A tryptophan near the N-terminus is the most distinctive residue of this site on a DUF3892 domain-containing protein from unclassified Nitrososphaerota. The binder is a nanobody, numbered sequentially along its chain rather than by an antibody scheme. All structures and binding effects described here are computed predictions, not measurements.

Target: MGEKWADYLVSAVEYGPGRRIERVMQHEDTGGELGEGTVIDRSTLASNISRGVRYATVFDASSKWRLGEAIRCHRVGSGNAIRTDENRAEYDHLGMLPELK

Starting nanobody: QVQLQESGGGLVQAGGSLRVSCAASGRTSSIYTMAWFRQAPGKEREFLAAMSKSGLTRYGDSVRGRFTISRDYAKNSVDLQLDGLRPEDTAVYYCAALSDELWNVEEEDFDYWGQGTQVTVSS

Modelled complex:
Amino acid sequence: MGEKWADYLVSAVEYGPGRRIERVMQHEDTGGELGEGTVIDRSTLASNISRGVRYATVFDASSKWRLGEAIRCHRVGSGNAIRTDENRAEYDHLGMLPELK
Amino acid sequence: QVQLQESGGGLVQAGGSLRVSCAASGRTSSIYTMAWFRQAPGKEREFLAAMSKSGLTRYGDSVRGRFTISRDYAKNSVDLQLDGLRPEDTAVYYCAALSDELWNVEEEDFDYWGQGTQVTVSS
């Protein structure tokens, strides 16, 4: 049994004004079946990433979960942006995750 | 379709270091995960490390902290840095590739395998 890809996997996101994450659905990465998730807000997500908690996106495709990309939080202007790419834009972007309901 | 070529194996003294490399050729755009395994004589093949296309990494328990997987963009290869080597690390080291972005990846999922490179650690 090896090390998992991340500590948590994000399967869905809700964006608010200015393309700022409001909430995400996160799941503990167990290396097995993707279990029931927990909704967390942006401040919790940013705080966890800054403390070294590893996050990646995960996508449901045809009854299989697929590994996405690492989620990073980086300083831009007077705040931060949470993104999966290396773009230094000042808005959040977790790829093409489905909307959180 | 995809060919994998390992290099960098050899003889090294205990406590030493070695870097093995895996170059992929052919339809490499279809590769999502590359991994390193090893097999010592008389033992089962053992997972060492994997790297996703986006750069996420995963390590086997027996090598955590000693081995590091990385991408060498200049050589277009996925490398495994072997540090703190012990005689027990003597094995053939194999590169493998998977053309699917499976989250829960197992050894039997890998589509392509290299021929291996020998690493021998003397005491």

Initially, the nanobody's CDR2 lies against target Trp5 and its surroundings, while CDR3 runs along the target strand containing Trp65, Arg66 and Leu67. Each candidate mutates the parent sequence, meaning the best nanobody so far, and is compared with it.

## Candidate 1

Problem: What does E101D do in CDR3?

Solution: Predicted binding is improved. Both acids pack against target Arg66 and form a backbone hydrogen bond with Leu67, but aspartate adds a salt bridge to Arg66. Its shorter side chain probably positions the charge better. E101D is carried forward.

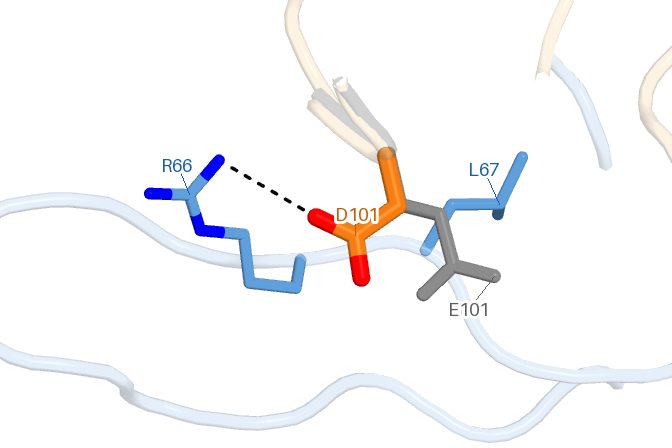
E101D with target Arg66 and Leu67, showing the old side chain in gray, the new in orange and target residues in blue. Only one of the repeated predictions is pictured each time, with dashes for its possible hydrogen bonds; a bond that most other predictions lack is treated as absent in the text.

## Candidate 2

Problem: How does Y32N/S54K, spanning CDR1 and CDR2, compare?

Solution: It ranks about level, so the parent stays. Lys54 trades serine's hydrogen bond to the target Gly68 backbone for salt bridges with Glu69 and Glu86, possibly an even exchange. Neither residue at binder position 32 makes a steady contact here.

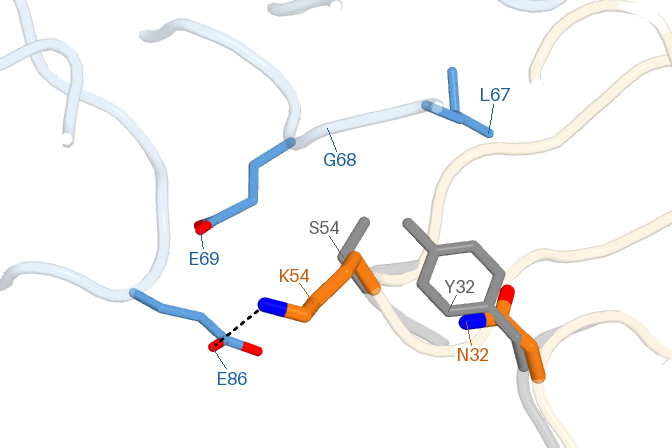
Y32N/S54K with target Leu67, Gly68, Glu69 and Glu86.

## Candidate 3

Problem: What follows from A50M/T57Y/N104Q?

Solution: The candidate ranks lower. Met50 packs against target Trp5, Gln104 adds a hydrogen bond to the target Gly32 backbone, and position 57 remains peripheral. However, binder Trp103 loses its hydrogen bond to target Asp29 and its contact with Gly31, suggesting that the larger residues disturb its fit.

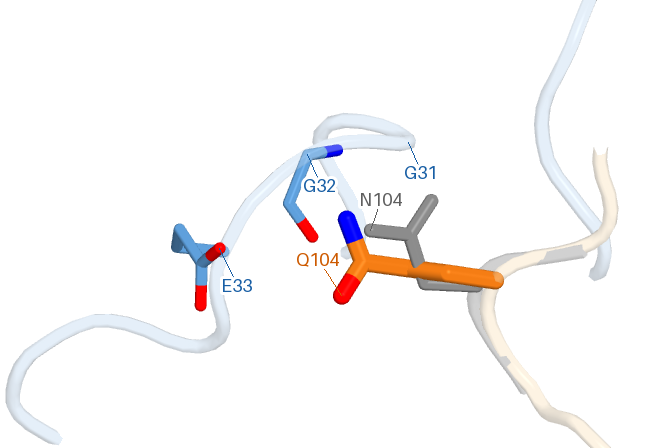
N104Q with target Gly31, Gly32 and Glu33.

## Candidate 4

Problem: Does Y59H/N104T alter predicted binding?

Solution: Yes, it is reduced. Position 59 only grazes the target either way, while Thr104 largely gives up asparagine's packing on target Gly32. Binder Ser54 also loses its hydrogen bond, and Leu102 its contact with target Lys64. Either mutation could be responsible.

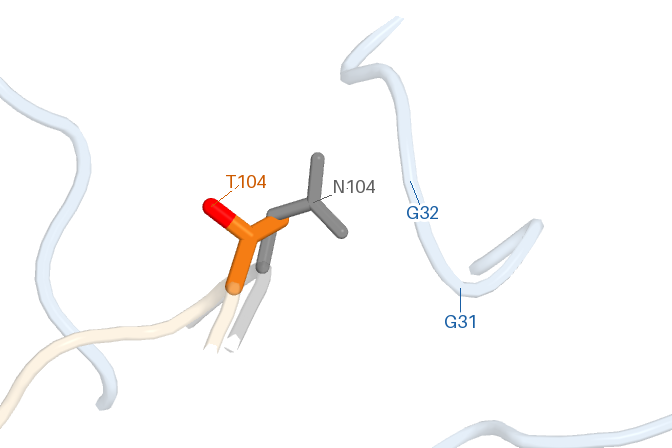
N104T with target Gly31 and Gly32.

## Candidate 5

Problem: Where does T33I/R58K rank?

Solution: It ranks higher, and both mutations enter the parent sequence. In CDR1, Ile33 packs against target Trp5, which threonine only brushed; a nonpolar side chain suits that indole ring. In CDR2, Lys58 keeps arginine's packing on target Glu3, Lys4 and Trp5 but loses a hydrogen bond to the Glu3 backbone. The new packing is a plausible cause, though neither mutation is tested alone.

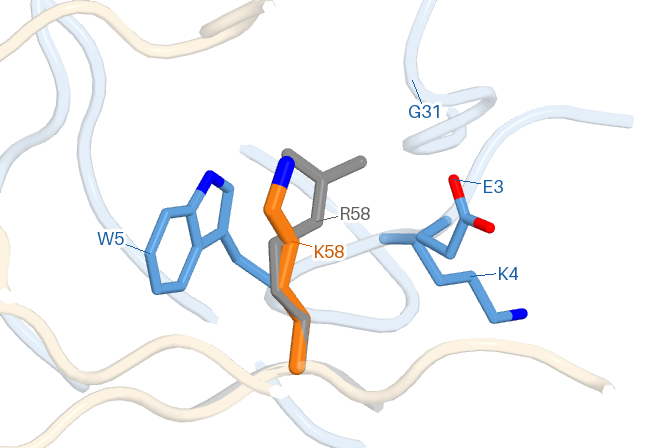
R58K with target Glu3, Lys4, Trp5 and Gly31.

## Candidate 6

Problem: What is the net effect of I33L/D101S/W103Y?

Solution: Predicted binding is essentially unchanged, and the parent stands. Leu33 still contacts target Trp5. Ser101 replaces the Arg66 salt bridge with an extra hydrogen bond to the target Leu67 backbone. Tyr103 keeps tryptophan's hydrogen bond to target Asp29 and adds one to the Gly32 backbone. Gains and losses may cancel.

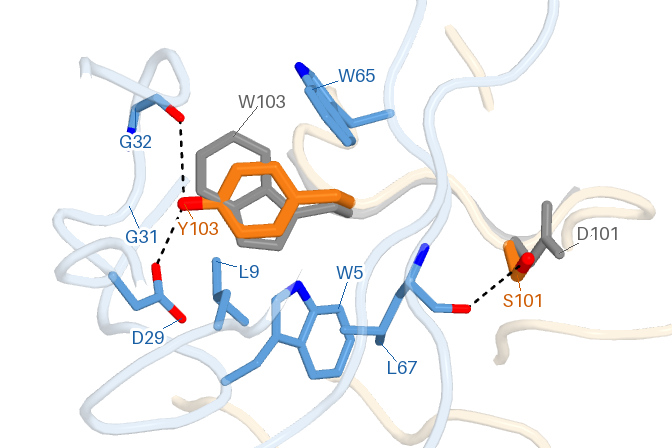
D101S/W103Y with target Trp5, Leu9, Asp29, Gly31, Gly32, Trp65 and Leu67.

## Candidate 7

Problem: What happens when D101R reverses a CDR3 charge?

Solution: The result is a poorer predicted binder. Arg101 reaches target Phe59, but places a positive charge beside Arg66, where aspartate formed a salt bridge. Binder Asp100 also loses its salt bridge to target Lys64. This basic patch appears to disfavor another cation.

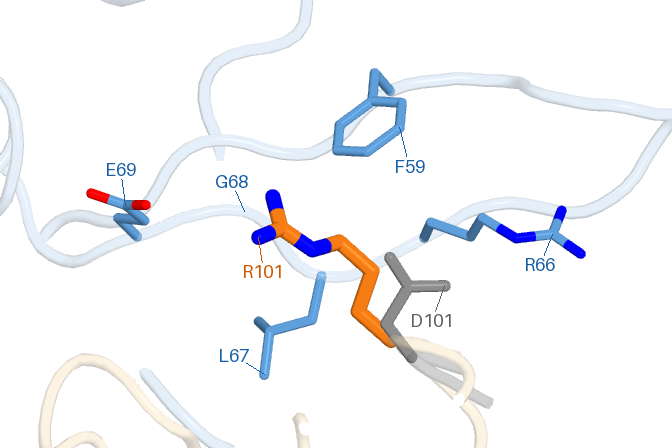
D101R with target Phe59, Arg66, Leu67, Gly68 and Glu69.

## Candidate 8

Problem: How does the nanobody fare with A50V/S54Y/L102Y?

Solution: It ranks far lower. Val50 adds contact with target Met1 and Tyr102 hydrogen-bonds to Lys64, but Tyr54 forfeits serine's bond to the Gly68 backbone. Binder Ile33 leaves target Trp5, and the Asp100 salt bridge disappears. The combined bulk may displace the loops.

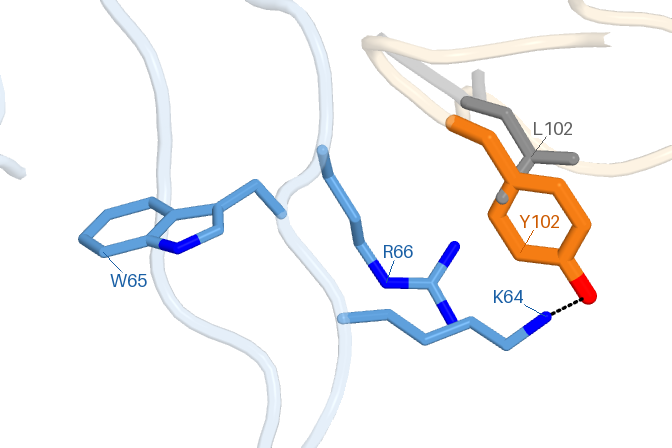
L102Y with target Lys64, Trp65 and Arg66.

## Candidate 9

Problem: What comes of L56F/Y59R/L102F?

Solution: Predicted binding is sharply reduced. Phe56 meets the same target residues as leucine: Trp5, Ala56, Leu67, Glu69 and Ala70. Phe102 still packs on target Lys64, and Arg59 stays marginal. Binder Asp100 loses its salt bridge, but the contacts otherwise explain little of so large a drop.

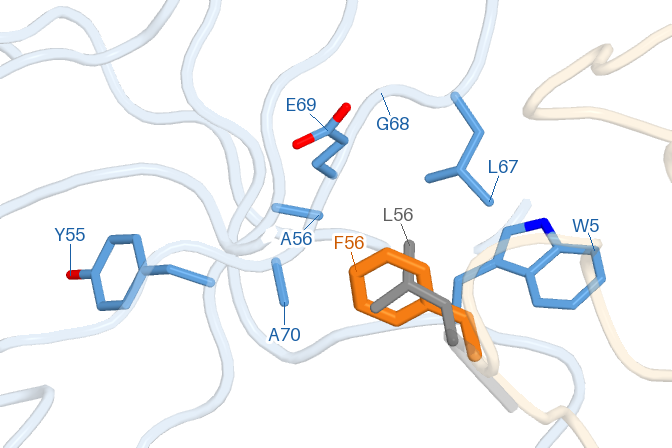
L56F with target Trp5, Tyr55, Ala56, Leu67, Gly68, Glu69 and Ala70.

## Candidate 10

Problem: How does Y59F/D101E compare with the parent sequence?

Solution: It is a poorer predicted binder. Phe59, like tyrosine, scarcely reaches target Glu3. Restoring glutamate at 101 removes the salt bridge to target Arg66, mirroring the first candidate and suggesting that side-chain length matters alongside charge.

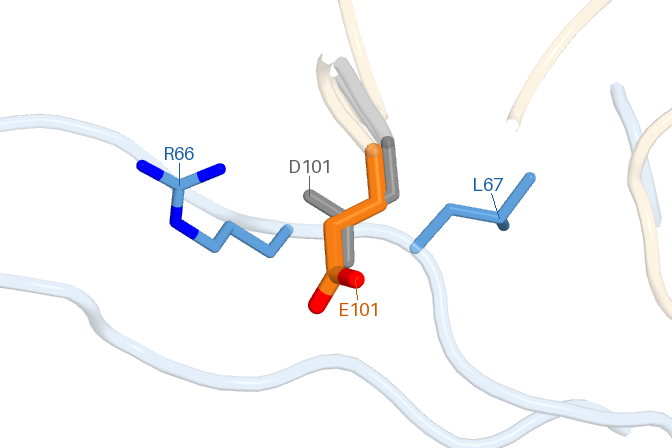
D101E with target Arg66 and Leu67.

## Candidate 11

Problem: What does S54Y/K58I/D100E do?

Solution: It ranks much lower. Glu100 preserves the salt bridge to target Lys64. Tyr54 touches target Glu69 and Glu86 but loses the Gly68 hydrogen bond. Ile58 keeps lysine's packing partners while removing a positive charge near target Glu3, and binder Ala50 loses contact with Trp5. The CDR2 mutations are the likelier causes.

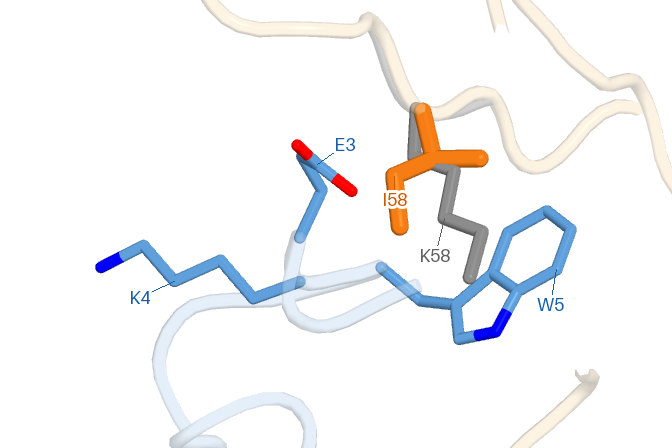
K58I with target Glu3, Lys4 and Trp5.

## Candidate 12

Problem: What is the effect of S52E/Y59R in CDR2?

Solution: This is a far poorer predicted binder. Position 52 gains contact with target Leu67 alongside Trp5, but now holds a carboxylate against largely nonpolar groups, probably at a cost. Arg59 forms a backbone hydrogen bond with target Glu3, while binder Ser54 loses its bond to Gly68. The two mutations' effects cannot be separated.

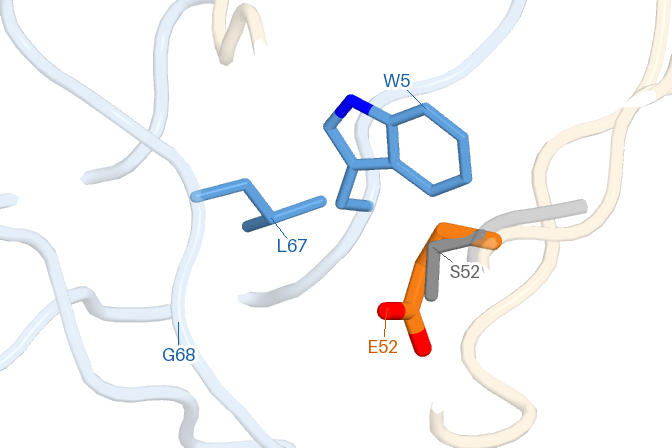
S52E with target Trp5, Leu67 and Gly68.

## Candidate 13

Problem: Where does M51V/W103Y/E106K rank?

Solution: It ranks higher and becomes the parent sequence. Tyr103 retains packing on target Leu9, Leu34, Val58, Trp65 and Leu67 and the hydrogen bond to Asp29. It gives up contact with Gly31 and Glu33, but packs on Trp5 and hydrogen-bonds to the Gly32 backbone. A ring tipped with a hydroxyl seems suited to this nonpolar pocket with a polar rim. Binder position 51 only skims the target and 106 makes no steady contact, yet either could contribute indirectly.

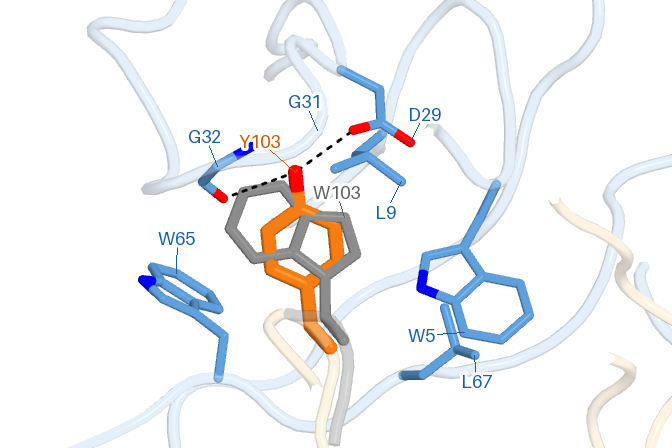
W103Y with target Trp5, Leu9, Asp29, Gly31, Gly32, Trp65 and Leu67.

## Candidate 14

Problem: Does S99N/N104L/V105I in CDR3 change the ranking?

Solution: Not appreciably, so the parent is kept. Leu104 extends asparagine's contact with target Gly32 to Glu33, and Ile105 packs on Trp5, which valine merely grazed. Position 99 has no steady partner. The extra packing brings no evident net gain.

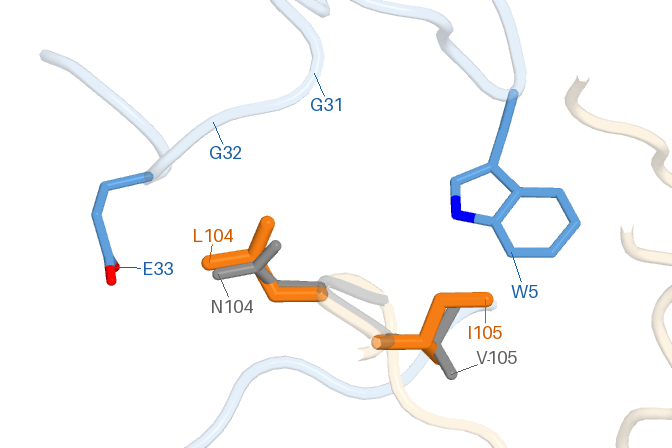
N104L/V105I with target Trp5, Gly31, Gly32 and Glu33.

## Candidate 15

Problem: What results from D100E/N104L?

Solution: Predicted binding holds steady, and neither mutation is kept. Leu104 again reaches target Glu33. Glu100 maintains the salt bridge to target Lys64, whose flexible side chain can probably meet either acid.

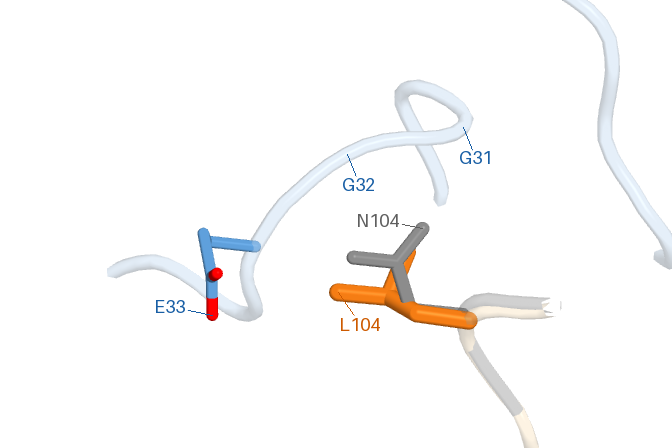
N104L with target Gly31, Gly32 and Glu33.

## Candidate 16

Problem: How does S99N/N104L fare?

Solution: It ranks alongside the parent, which remains in place. Asn99 finds no steady contact, Leu104 touches target Gly32 and Glu33, and binder Tyr103 loses its packing on target Leu67 without apparent net cost.

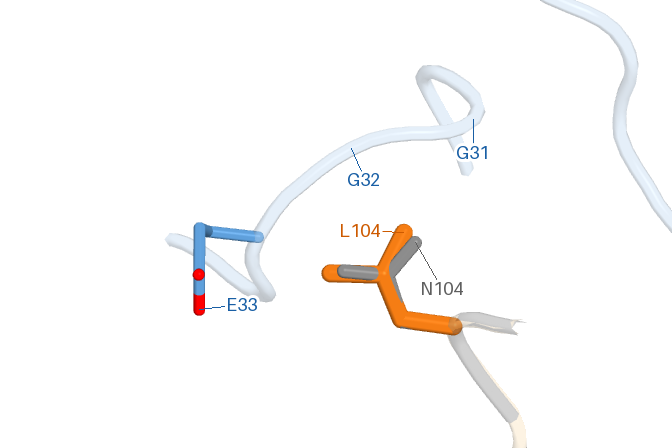
N104L with target Gly31, Gly32 and Glu33.

## Candidate 17

Problem: What does N104L do alone?

Solution: Predicted binding is effectively unchanged, so Asn104 stays. The added contact with target Glu33 seems worth little, perhaps because a glycine and an acid offer leucine little nonpolar surface to bury.

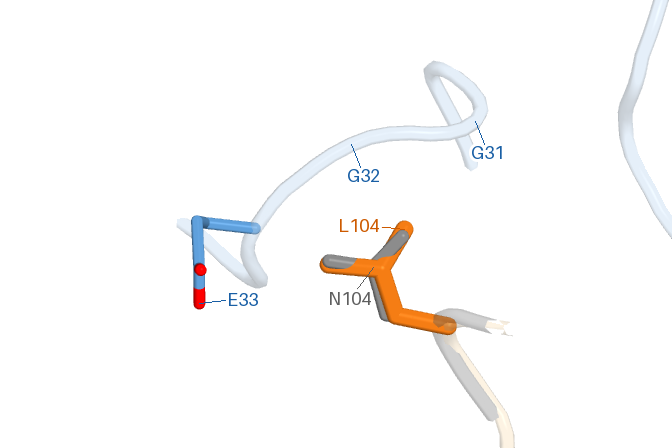
N104L with target Gly31, Gly32 and Glu33.

## Candidate 18

Problem: What follows from Y32F/T57I/D101M?

Solution: Predicted binding is reduced. In this parent, binder Tyr32 hydrogen-bonds to the target Leu67 backbone, a bond Phe32 loses along with the hydroxyl. Met101 packs on target Arg66 but cannot form a salt bridge, and binder Asp100 loses its own to Lys64. Position 57 stays peripheral. The missing polar interactions probably explain the decline.

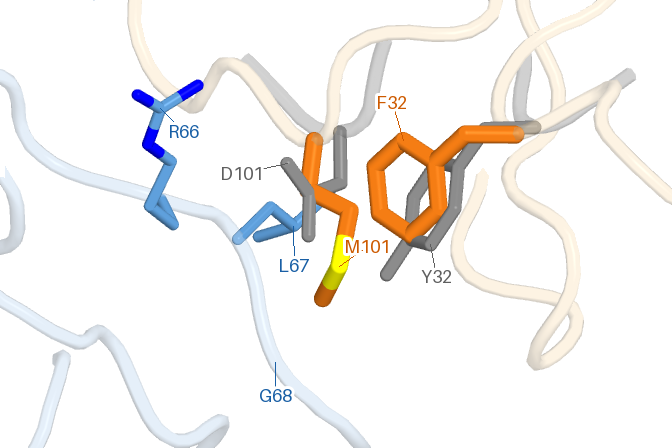
Y32F/D101M with target Arg66, Leu67 and Gly68.

## Candidate 19

Problem: What does A50L do in CDR2?

Solution: It ranks lower. Leu50 keeps alanine's contact with target Trp5 and adds Met1, while binder Asn104 loses its packing on target Gly32. The methionine and valine candidates also ranked lower, which suggests little spare room here.

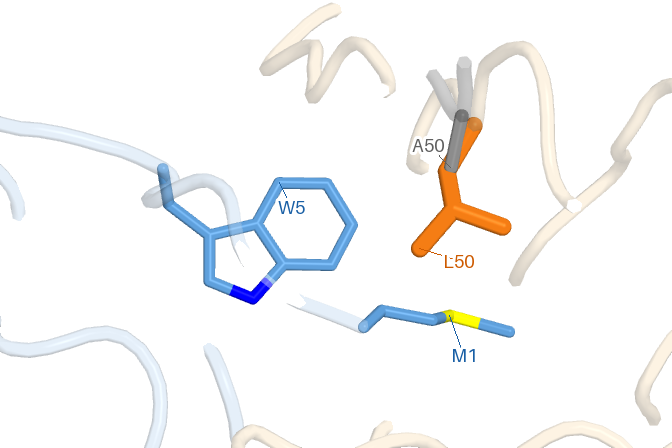
A50L with target Met1 and Trp5.

## The resulting design

The best design is candidate 13, carrying T33I/M51V/R58K/E101D/W103Y/E106K. It ranks far higher than the starting nanobody, and its interface is predicted with confidence.

Final nanobody: QVQLQESGGGLVQAGGSLRVSCAASGRTSSIYIMAWFRQAPGKEREFLAAVSKSGLTKYGDSVRGRFTISRDYAKNSVDLQLDGLRPEDTAVYYCAALSDDLYNVKEEDFDYWGQGTQVTVSS

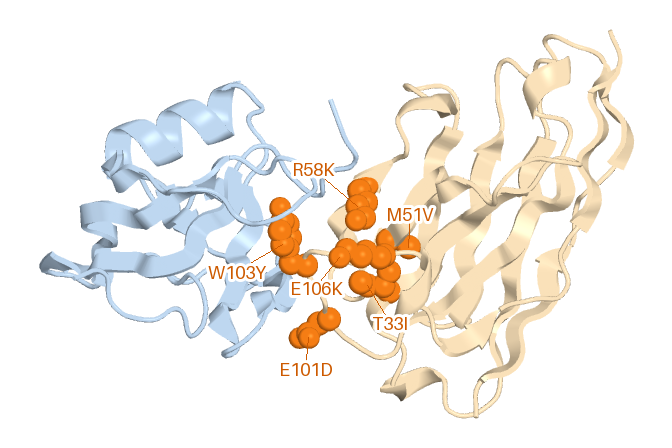
The final complex, with the target in pale blue, the binder in pale orange and side chains that differ from the start as orange spheres.

## What this target wants

The predictions favor surrounding target Trp5 with modestly sized side chains: binder Ile33, Ala50 and Leu56, plus the aliphatic stem of Lys58. They also favor an aromatic hydrogen-bond donor at binder position 103, tyrosine in the best design, that packs among target Leu9, Leu34, Val58, Trp65 and Leu67 while reaching Asp29.

Target Lys64 and Arg66 are best matched by acids. Either length appears acceptable at binder position 100, whereas 101 prefers aspartate, with serine tolerated in one combination. The hydroxyls of binder Tyr32 and Ser54 bond to the target backbone at Leu67 and Gly68, although Y32N/S54K ranks level with its parent.

The predictions argue against leucine, and probably other larger residues, at binder position 50, and against arginine at 101. Aromatics at 54, 56 or 102, glutamate at 52, isoleucine at 58 and substitutions at 59 deserve caution, though they appear only in combinations. Extra nonpolar contact at 104 brings no predicted gain.